# Pairing a minibinder with an arginine-rich strand of a DUF5615 protein

An arginine flanked by isoleucine and tyrosine sits midway along the strand that this 81-residue minibinder meets on its target, a DUF5615 domain-containing protein from Spirosoma. Every structure and binding outcome here comes from computation, not measurement.

Target sequence: MKLTDFAILADENINPILVNTLRDNGFDVAHINDVGLGNTPDYVILSYAYNQNRIVLTLDDDFGTLIFKNKQPFIGIIRLHPGHLIGNIHIPTLQAILATDIDYQLPFLLIAEKRTDRIHIRYRTYTT

Starting binder: QLEFNKTIPNAPIKKKDGKIVIAPVKMHAIYDKKTKKLKVLIVLLADYDAEELTEEEERELIDEAEKIALKEILKEIKKLQ

Computed backbone of the complex, before any changes:
């Protein structure tokens, strides 16, 4: 699958600038605050995304326990790191993900880390 | 500017404990000929056995993959000179 095949649920901490960047690239993006799930535990957010057939876009590393230890069902997770970067700093990170030619297998975890002049992308899938 | 896209399909990535992980390393780089500087480097590490790796071990792995990518990009730049 291509990345553009996925609808996205943007976690609470995803800046509207990043949401708009994705929408401008043709993505169906729902923000967690717009669906009434702000300040909701991560397991509820992940369950909602799964039931809505959406991948999760987040700045958090909190989903790891849910997917690895608790084995909670998910479609895909994109984590942008570091999580403390504000505003439009992750626009280049998103653009790097969009430019990366991955044949997405479900379920997946993608972690994109922004450094000064480096972007590191780790992609993992879980064969069941 | 020069743009490089390259894949090393079976890169031998040496961990700090001496163990080797074989994985594809994909890279995308933008090189500025005027300043002779690498402006952007994107390193993709995919299709690796991540089971039982800690977050720190995965970060070490991609740091080593970056070193491999940089060596390959340097070779490509030298071919143009």
């Amino acid at each position: 699958m291509k990345l553009t095949d996925f609808a996205i649920l943007a976690d609470e901490n995803i800046n509207p600038i990043l949401v708009n960047t994705l929408r401008d690239n043709g993505f169906d993006v729902a923000h967690i605050n717009d669906v009434g799930l702000g300040n909701t535990p991560d397991y509820v957010i992940l369950s909602y995304a799964y039931n809505q057939n959406r991948i999760v876009l987040t700045l958090d590393d909190d989903f790891g326990t849910l997917i690895f230890k608790n084995k909670q069902p998910f479609i895909g997770i994109i984590r942008l790191h570091p999580g403390h970067l504000i505003g439009n700093i992750h626009i280049p990170t998103l653009q790097a993900i969009l430019a990366t030619d991955i044949d997405y297998q479900l379920p997946f975890l993608l972690i994109a880390e922004k450094r000064t002049d480096r972007i590191h992308i780790r992609y993992r899938t879980y064969t069941t | 500017q020069l743009e490089f896209n390259k894949t090393i399909p079976n890169a031998p990535i040496k961990k700090k404990d001496g163990k080797i992980v074989i994985a594809p390393v994909k890279m995308h780089a933008i090189y500025d000929k005027k300043t002779k500087k690498l402006k952007v480097l994107i390193v993709l590490l995919a299709d690796y056995d991540a089971e039982e790796l800690t977050e720190e071990e995965e970060r070490e792995l991609i740091d080593e993959a970056e070193k491999i990518a940089l060596k390959e990009i340097l070779k490509e730049i030298k071919k143009l000179q």

That arginine is the target's Arg122. The binder's fifth strand pairs with the target backbone from Asp117 to Tyr123, while its helix faces the target's Arg118, His120, Arg122 and Arg124. Each variant is compared with the parent sequence, meaning the best design so far. Residues belong to the binder unless marked as the target's.

## The pairing strand and the helix beside it

With phenylalanine in place of Leu44, glutamate in place of both Arg59 and Ile62, and lysine in place of Leu74, the model predicts a far weaker interface. In the parent, Leu44 rests against target Thr100, Ile102 and Ile121, Arg59 forms a salt bridge with target Glu113, and Ile62 covers target His120 and Arg122. The variant cannot be placed reliably, so its contacts offer no explanation.

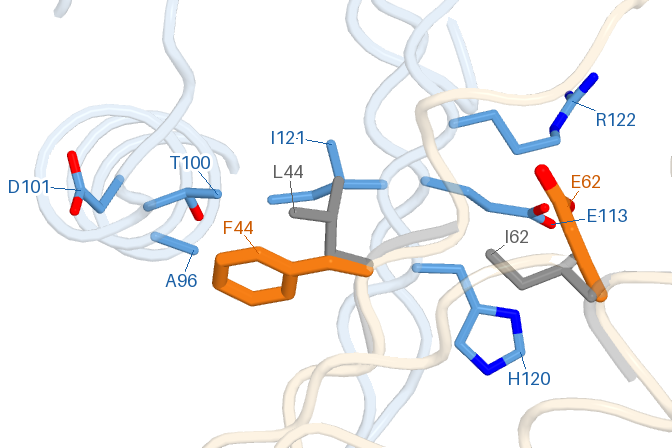
Glutamate in place of Ile62 and phenylalanine in place of Leu44, overlaid on the parent pose near target Thr100, His120 and Arg122, with old side chains gray, new ones orange and target residues blue. Only one of the repeated predictions is pictured each time, with dashes for its possible hydrogen bonds; a bond that most other predictions lack is treated as absent in the text.

Putting glutamate in place of Leu38 and Tyr48, leucine in place of Asp47 and histidine in place of Ile62 is expected to impair binding severely. Glu38 gains a salt bridge to target Arg118 and His62 hydrogen-bonds to target His120, but Glu58 loses its bridge to target Arg122. New polar contacts may not repay the cost of shedding water.

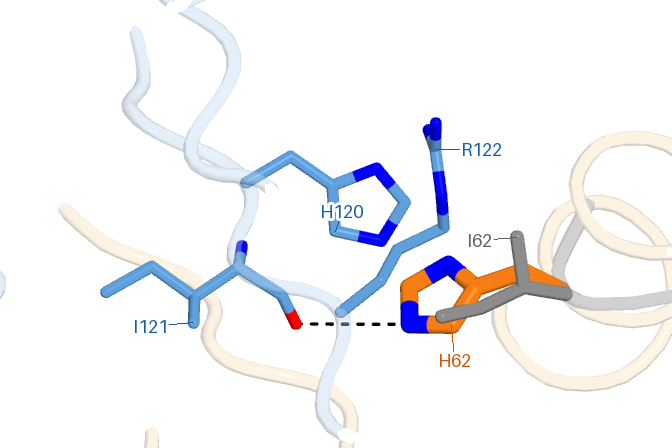
Histidine in place of Ile62 near target His120, Ile121 and Arg122, with the old binder overlaid on the new pose.

With isoleucine in place of both Leu41 and Leu53, the complex is predicted to bind more tightly. Position 41 trades backbone bonds to target Asp117 and Ile119 for packing against Ala96 on a target helix, and in the loop, Ile53 gains a backbone hydrogen bond to target Arg124. Either could account for the gain, and both are carried forward.

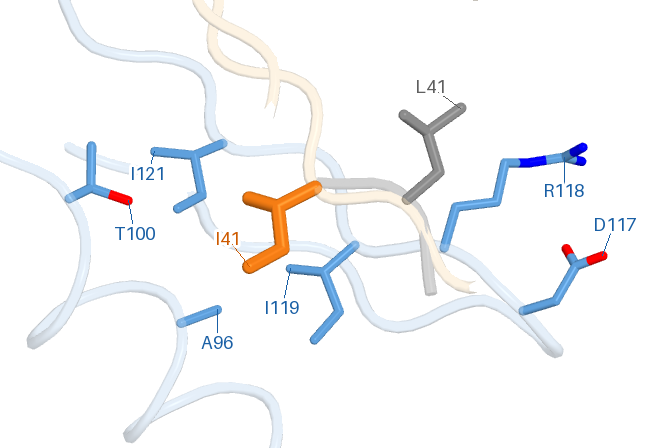
Isoleucine in place of Leu41, with target Ala96, Asp117 and Ile119.

In the variant with leucine in place of Ala46, asparagine in place of Asp47 and Asp49, and glutamine in place of Tyr48, the binder's modelled hold is stronger. Leu46 keeps the backbone bond to target Tyr123, adds pairing with target Thr125 and lies against target Arg124, while Asn47 settles against target Thr125. A longer paired strand plausibly helps. This becomes the parent sequence.

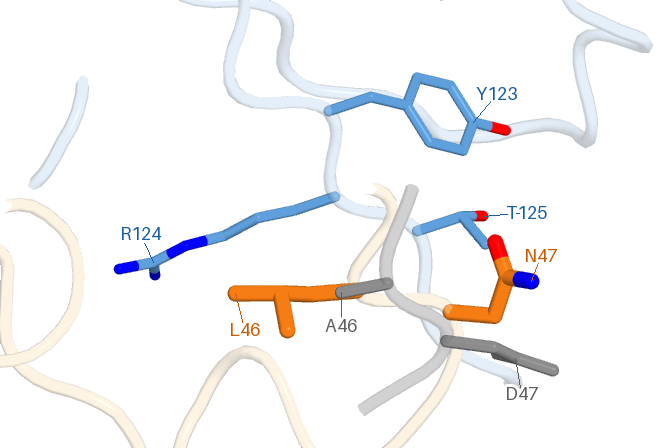
Leucine in place of Ala46 and asparagine in place of Asp47, beside target Tyr123, Arg124 and Thr125.

With proline in place of Val40, histidine in place of Ile62 and threonine in place of Glu66, predicted binding drops sharply. Val40 pairs with target Asp117 and Ile119 in this parent, and proline, which has no backbone amide hydrogen to donate, loses that pairing. Thr66 still hydrogen-bonds to target His120 but gives up the salt bridge to target Arg118, while His62 stays packed.

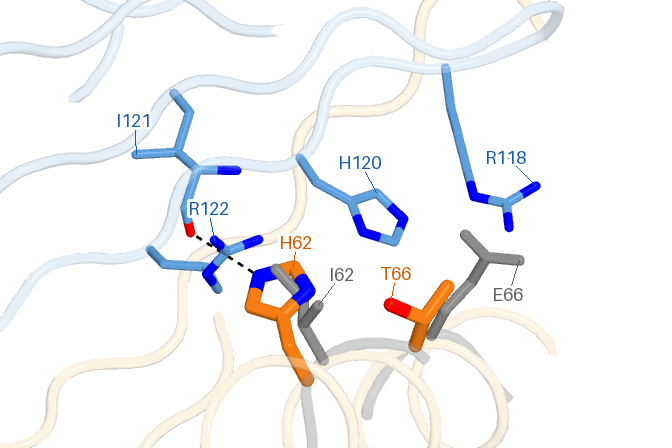
Histidine in place of Ile62 and threonine in place of Glu66, facing target Arg118, His120 and Arg122.

Should the binder carry isoleucine in place of Lys6, threonine in place of Ile22 and asparagine in place of Asp63, its affinity is predicted to rise. None of the new residues touches the target steadily, and the salt bridge from position 63 to target Arg115 disappears. Pairing with target Ile119 moves from Val40 to Ile41 and Val43, and Ile42 meets target Ala96, so the benefit may be indirect. All three substitutions join the parent sequence.

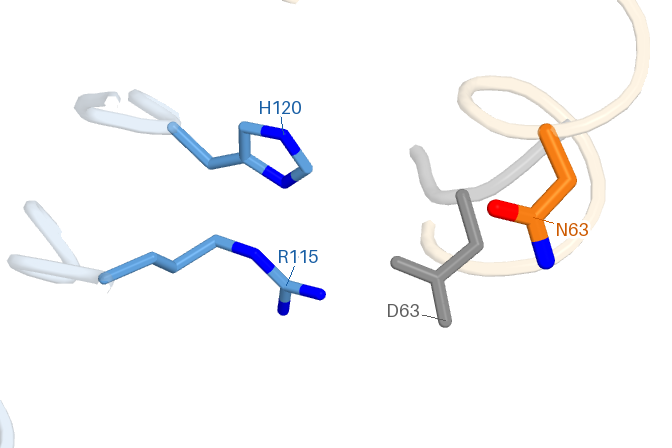
Asparagine in place of Asp63, near target Arg115 and His120.

## The strand and the loop that follows it

Given leucine in place of Ala11, lysine in place of Ile41, phenylalanine in place of Val43 and asparagine in place of Ala50, the model predicts a much weaker interface. Positions 41 and 43 keep their backbone bonds. The clearest loss is at Ala50, which nestles against target Arg124 and Tyr126 and pairs with target Thr125, whereas asparagine only grazes that arginine.

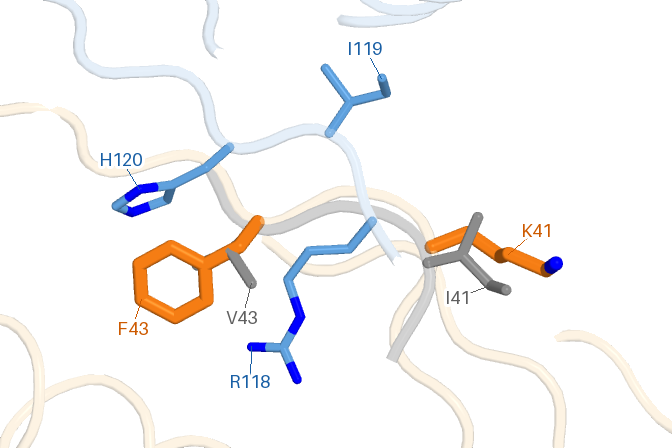
Phenylalanine in place of Val43 and lysine in place of Ile41, along target Arg118, Ile119 and His120.

Isoleucine in place of Thr22, together with phenylalanine in place of Glu51, is expected to impair binding. Phe51 leans on target Tyr126 as the glutamate does. However, Ala50 loses its pairing with target Thr125, and target Arg122 loses both Leu45's packing and Glu55's salt bridge. The contacts do not show which substitution is responsible.

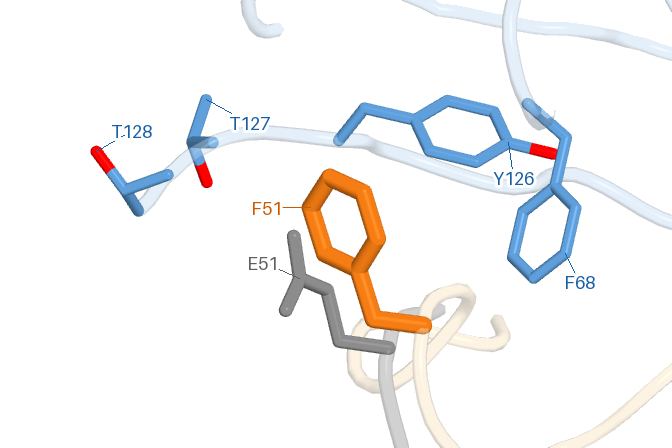
Phenylalanine in place of Glu51, near target Phe68 and Tyr126.

With glutamine in place of Leu45 and aspartate in place of Arg59, the modelled complex binds far less tightly. Leu45 pairs with target Ile121 and Tyr123 and touches target Arg122, while glutamine merely rests against the tyrosine. Ile41 and Val43 also lose their bonds to target Ile119, suggesting a disturbed strand. Asp59 gains a salt bridge to target Arg115 but sits near the like charge of target Glu113.

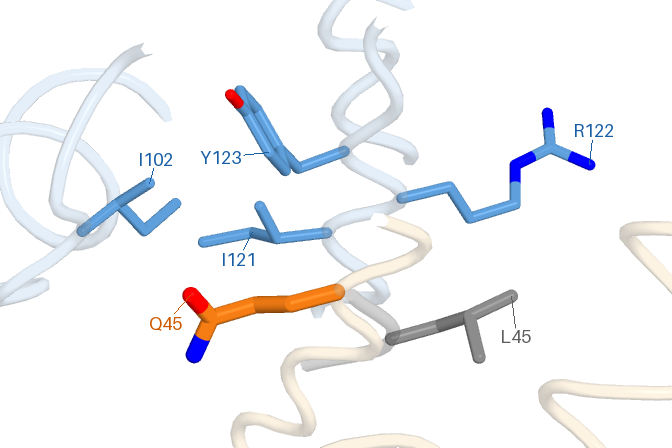
Glutamine in place of Leu45, with target Ile121, Arg122 and Tyr123.

In the variant with histidine in place of Val43 and isoleucine in place of both Asn47 and Ala50, the predicted hold is much weaker. Backbone pairing survives at 43 and 47, but Ile50 only brushes target Arg124 and Tyr126, and Ile53 loses its backbone bond to that arginine. A branched side chain may be too bulky where alanine lets the loop lie close.

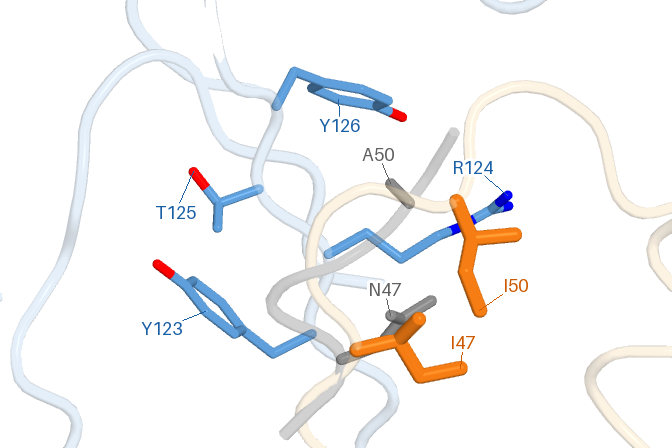
Isoleucine in place of Ala50 and Asn47, beside target Tyr123 through Tyr126.

With aspartate in place of Asn47 and proline in place of Ala50, computed binding goes down. Position 47 stops pairing with target Tyr123 and Thr125. Pro50 touches target Phe68 and Tyr126 but lacks alanine's backbone bonds to target Arg124 and Thr125, and the new packing apparently does not compensate.

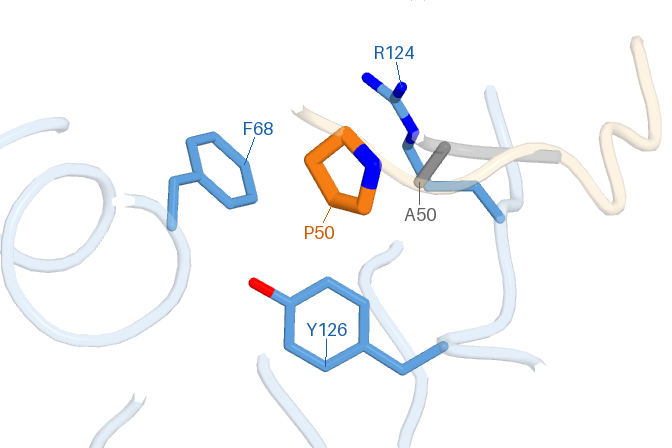
Proline in place of Ala50 near target Phe68, Arg124 and Tyr126, with the old binder overlaid on the new pose.

Should the binder carry isoleucine in place of Val40 and Asn49, phenylalanine in place of Leu45 and glycine in place of Gln48, its predicted affinity falls. The binder shifts, and Ile40 pairs with target Asp117 and Ile119. That gain seems outweighed by backbone bonds lost further along: from position 45 to target Ile121 and Tyr123, from 48 to target Thr127, and from 49 to target Thr125.

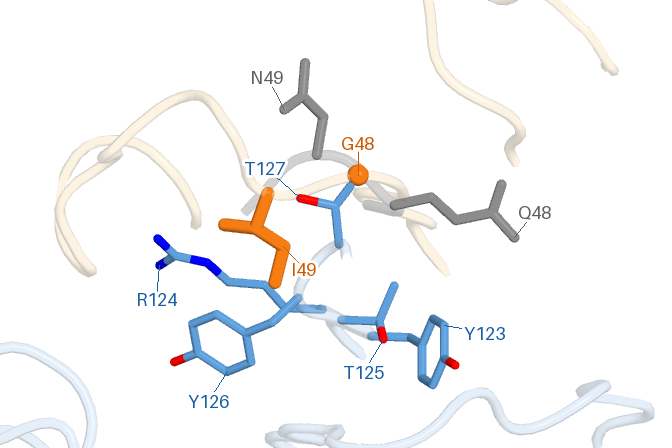
Isoleucine in place of Asn49 and glycine in place of Gln48, along target Tyr123 through Thr127.

## Charged and nonpolar flanks of the strand

With glutamate in place of Lys39 and Val40, aspartate in place of Ala50 and lysine in place of Glu66, the model predicts a far weaker interface and finds no dependable arrangement. In the parent, Lys39 touches target Asp117 and Glu66 bridges to target Arg118. Reversing those charges could create repulsion at both spots, though losing Ala50 may matter too.

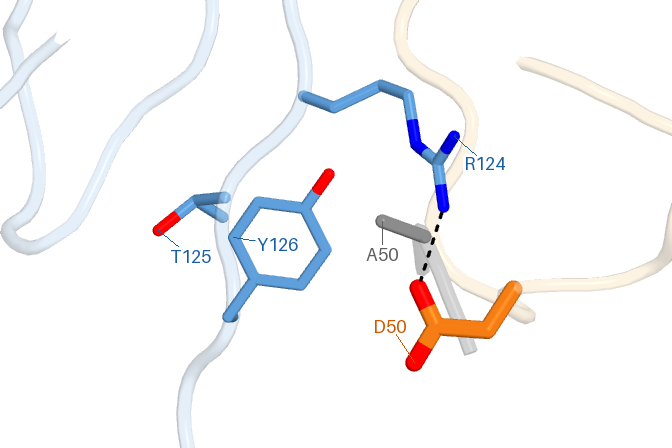
Aspartate in place of Ala50, with target Arg124, Thr125 and Tyr126.

Arginine in place of Lys39, tryptophan in place of Ile42, glutamine in place of Ile53 and aspartate in place of Glu66 together make little difference to predicted binding. Trp42 reaches beyond target Ala96 to target Thr100 and Ile119, and Asp66 keeps the bridge to target Arg118. Asn47 and Ala50 lose their pairing with target Thr125, so gains and losses may cancel. The parent sequence stays.

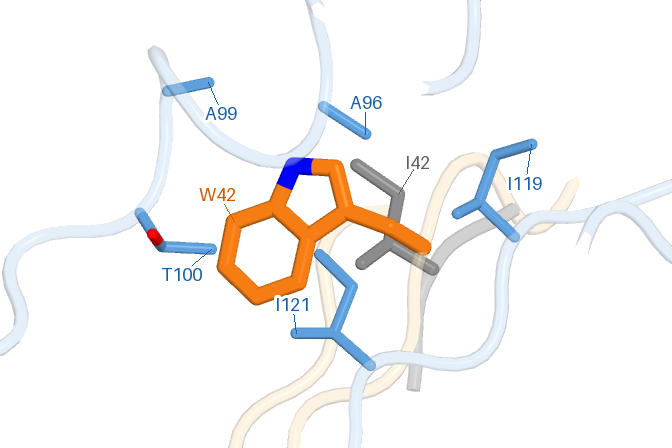
Tryptophan in place of Ile42, near target Ala96, Thr100 and Ile119.

With leucine in place of Lys39, arginine in place of Gln48 and aspartate in place of Glu66, the complex is predicted to bind less tightly. Asp66 again keeps its salt bridge, which points toward the other substitutions. Leu39 only skims target Asp117, and Arg48 loses the backbone bonds that Gln48 makes to target Thr127.

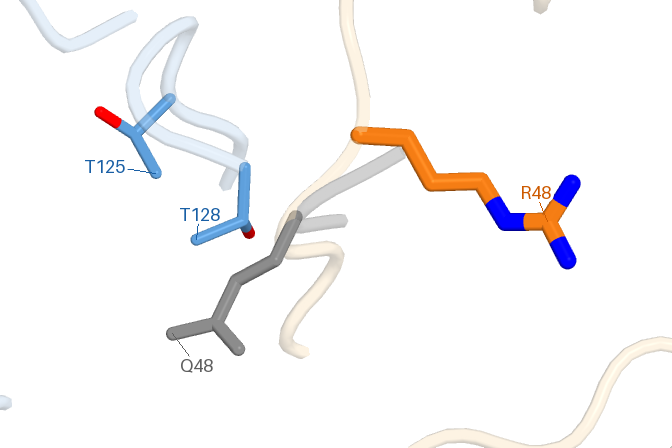
Arginine in place of Gln48 near target Thr125 and Thr128, with the old binder overlaid on the new pose.

In the variant with phenylalanine in place of Leu44, glutamate in place of Leu45 and glycine in place of Asn49, the computed hold is far weaker. The strand slips, with Phe44 taking over position 45's backbone bonds to target Ile121 and Tyr123. Leu44's packing against target Thr100 and Ile102 is gone, as is Asn49's bond to target Thr125. The two leucines may help set the strand's alignment.

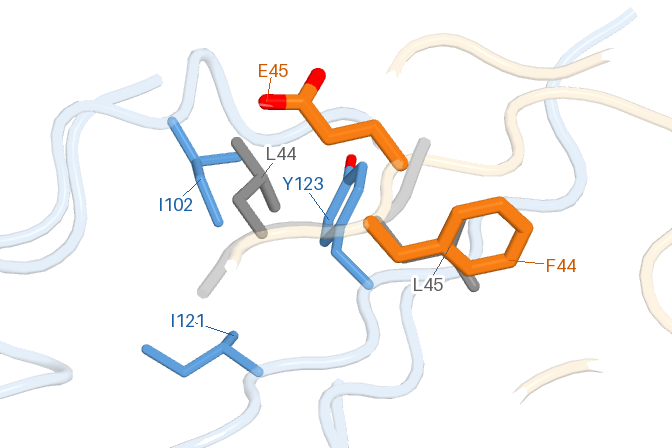
Phenylalanine in place of Leu44 and glutamate in place of Leu45 near target Ile102, Ile121 and Tyr123, with the old binder overlaid on the new pose.

With tyrosine in place of Arg59 and aspartate in place of Glu66, predicted binding stays about level. Arg59 sits near the like charge of target Arg122, whereas tyrosine lies against that arginine and hydrogen-bonds to target Glu113. Asp66 retains the bridge to target Arg118. These contacts look favorable but bring no clear gain, and the parent sequence is kept.

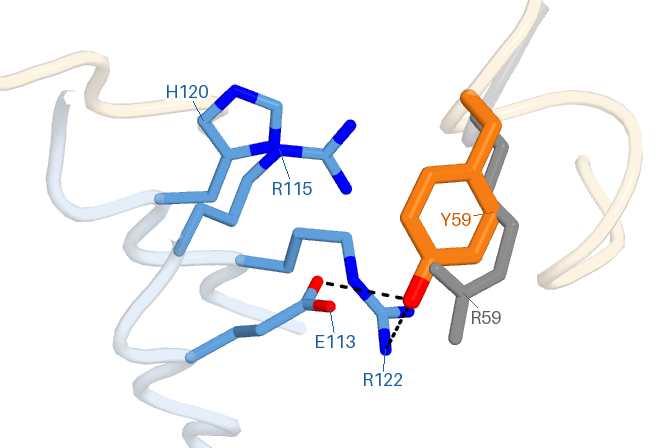
Tyrosine in place of Arg59, among target Glu113, Arg115 and Arg122.

Should the binder carry glutamate in place of Ile42 and valine in place of Ala50, Ile53 and Thr54, its expected affinity falls steeply. Glu42 leaves target Ala96 and hydrogen-bonds to target Thr100, putting a charge against the target's nonpolar Ile121. Val50 and Val53 both lose backbone bonds to target Arg124, so the strand and the loop could each contribute.

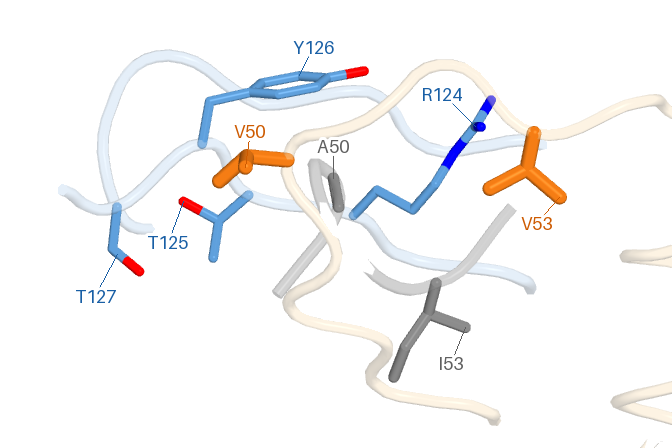
Valine in place of Ala50 and Ile53, beside target Arg124 through Thr127.

## The interface as a whole

The best design comes from the sixth variant. It differs from the start by Ile6, Thr22, Ile41, Leu46, Asn47, Gln48, Asn49, Ile53 and Asn63, and is predicted to bind far better, with a confidently modelled interface.

Final binder: QLEFNITIPNAPIKKKDGKIVTAPVKMHAIYDKKTKKLKVIIVLLLNQNAEEITEEEERELINEAEKIALKEILKEIKKLQ

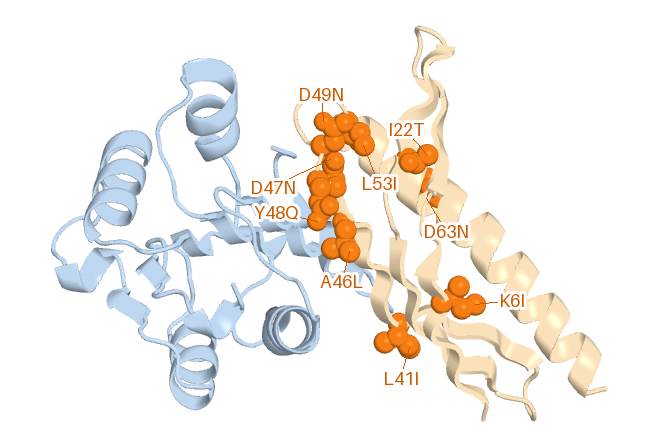
The final complex, with the target pale blue, the binder pale orange and side chains that differ from the start as orange spheres.

The predictions favor extended backbone pairing, from binder positions 41, 43, 45 and 47 into loop residues 48 to 50, along target Ile119 to Thr127. Nonpolar side chains at 42, 44 and 46 cover target Ala96, Thr100, Ile102, Ile121 and Tyr123, with apparent room for tryptophan at 42. Leucine at 45 and a small alanine at 50 look worth keeping: every variant replacing either fares worse, although always alongside other substitutions.

On the helix, the predictions favor acids at 55 and 58 facing target Arg122 and Arg124, isoleucine at 62, and glutamate or aspartate at 66 for target Arg118. They argue against proline in the pairing strand, polar replacements at 42, 45 or 62, added bulk at 44 or 50, and charge reversals facing target Asp117 and Arg118.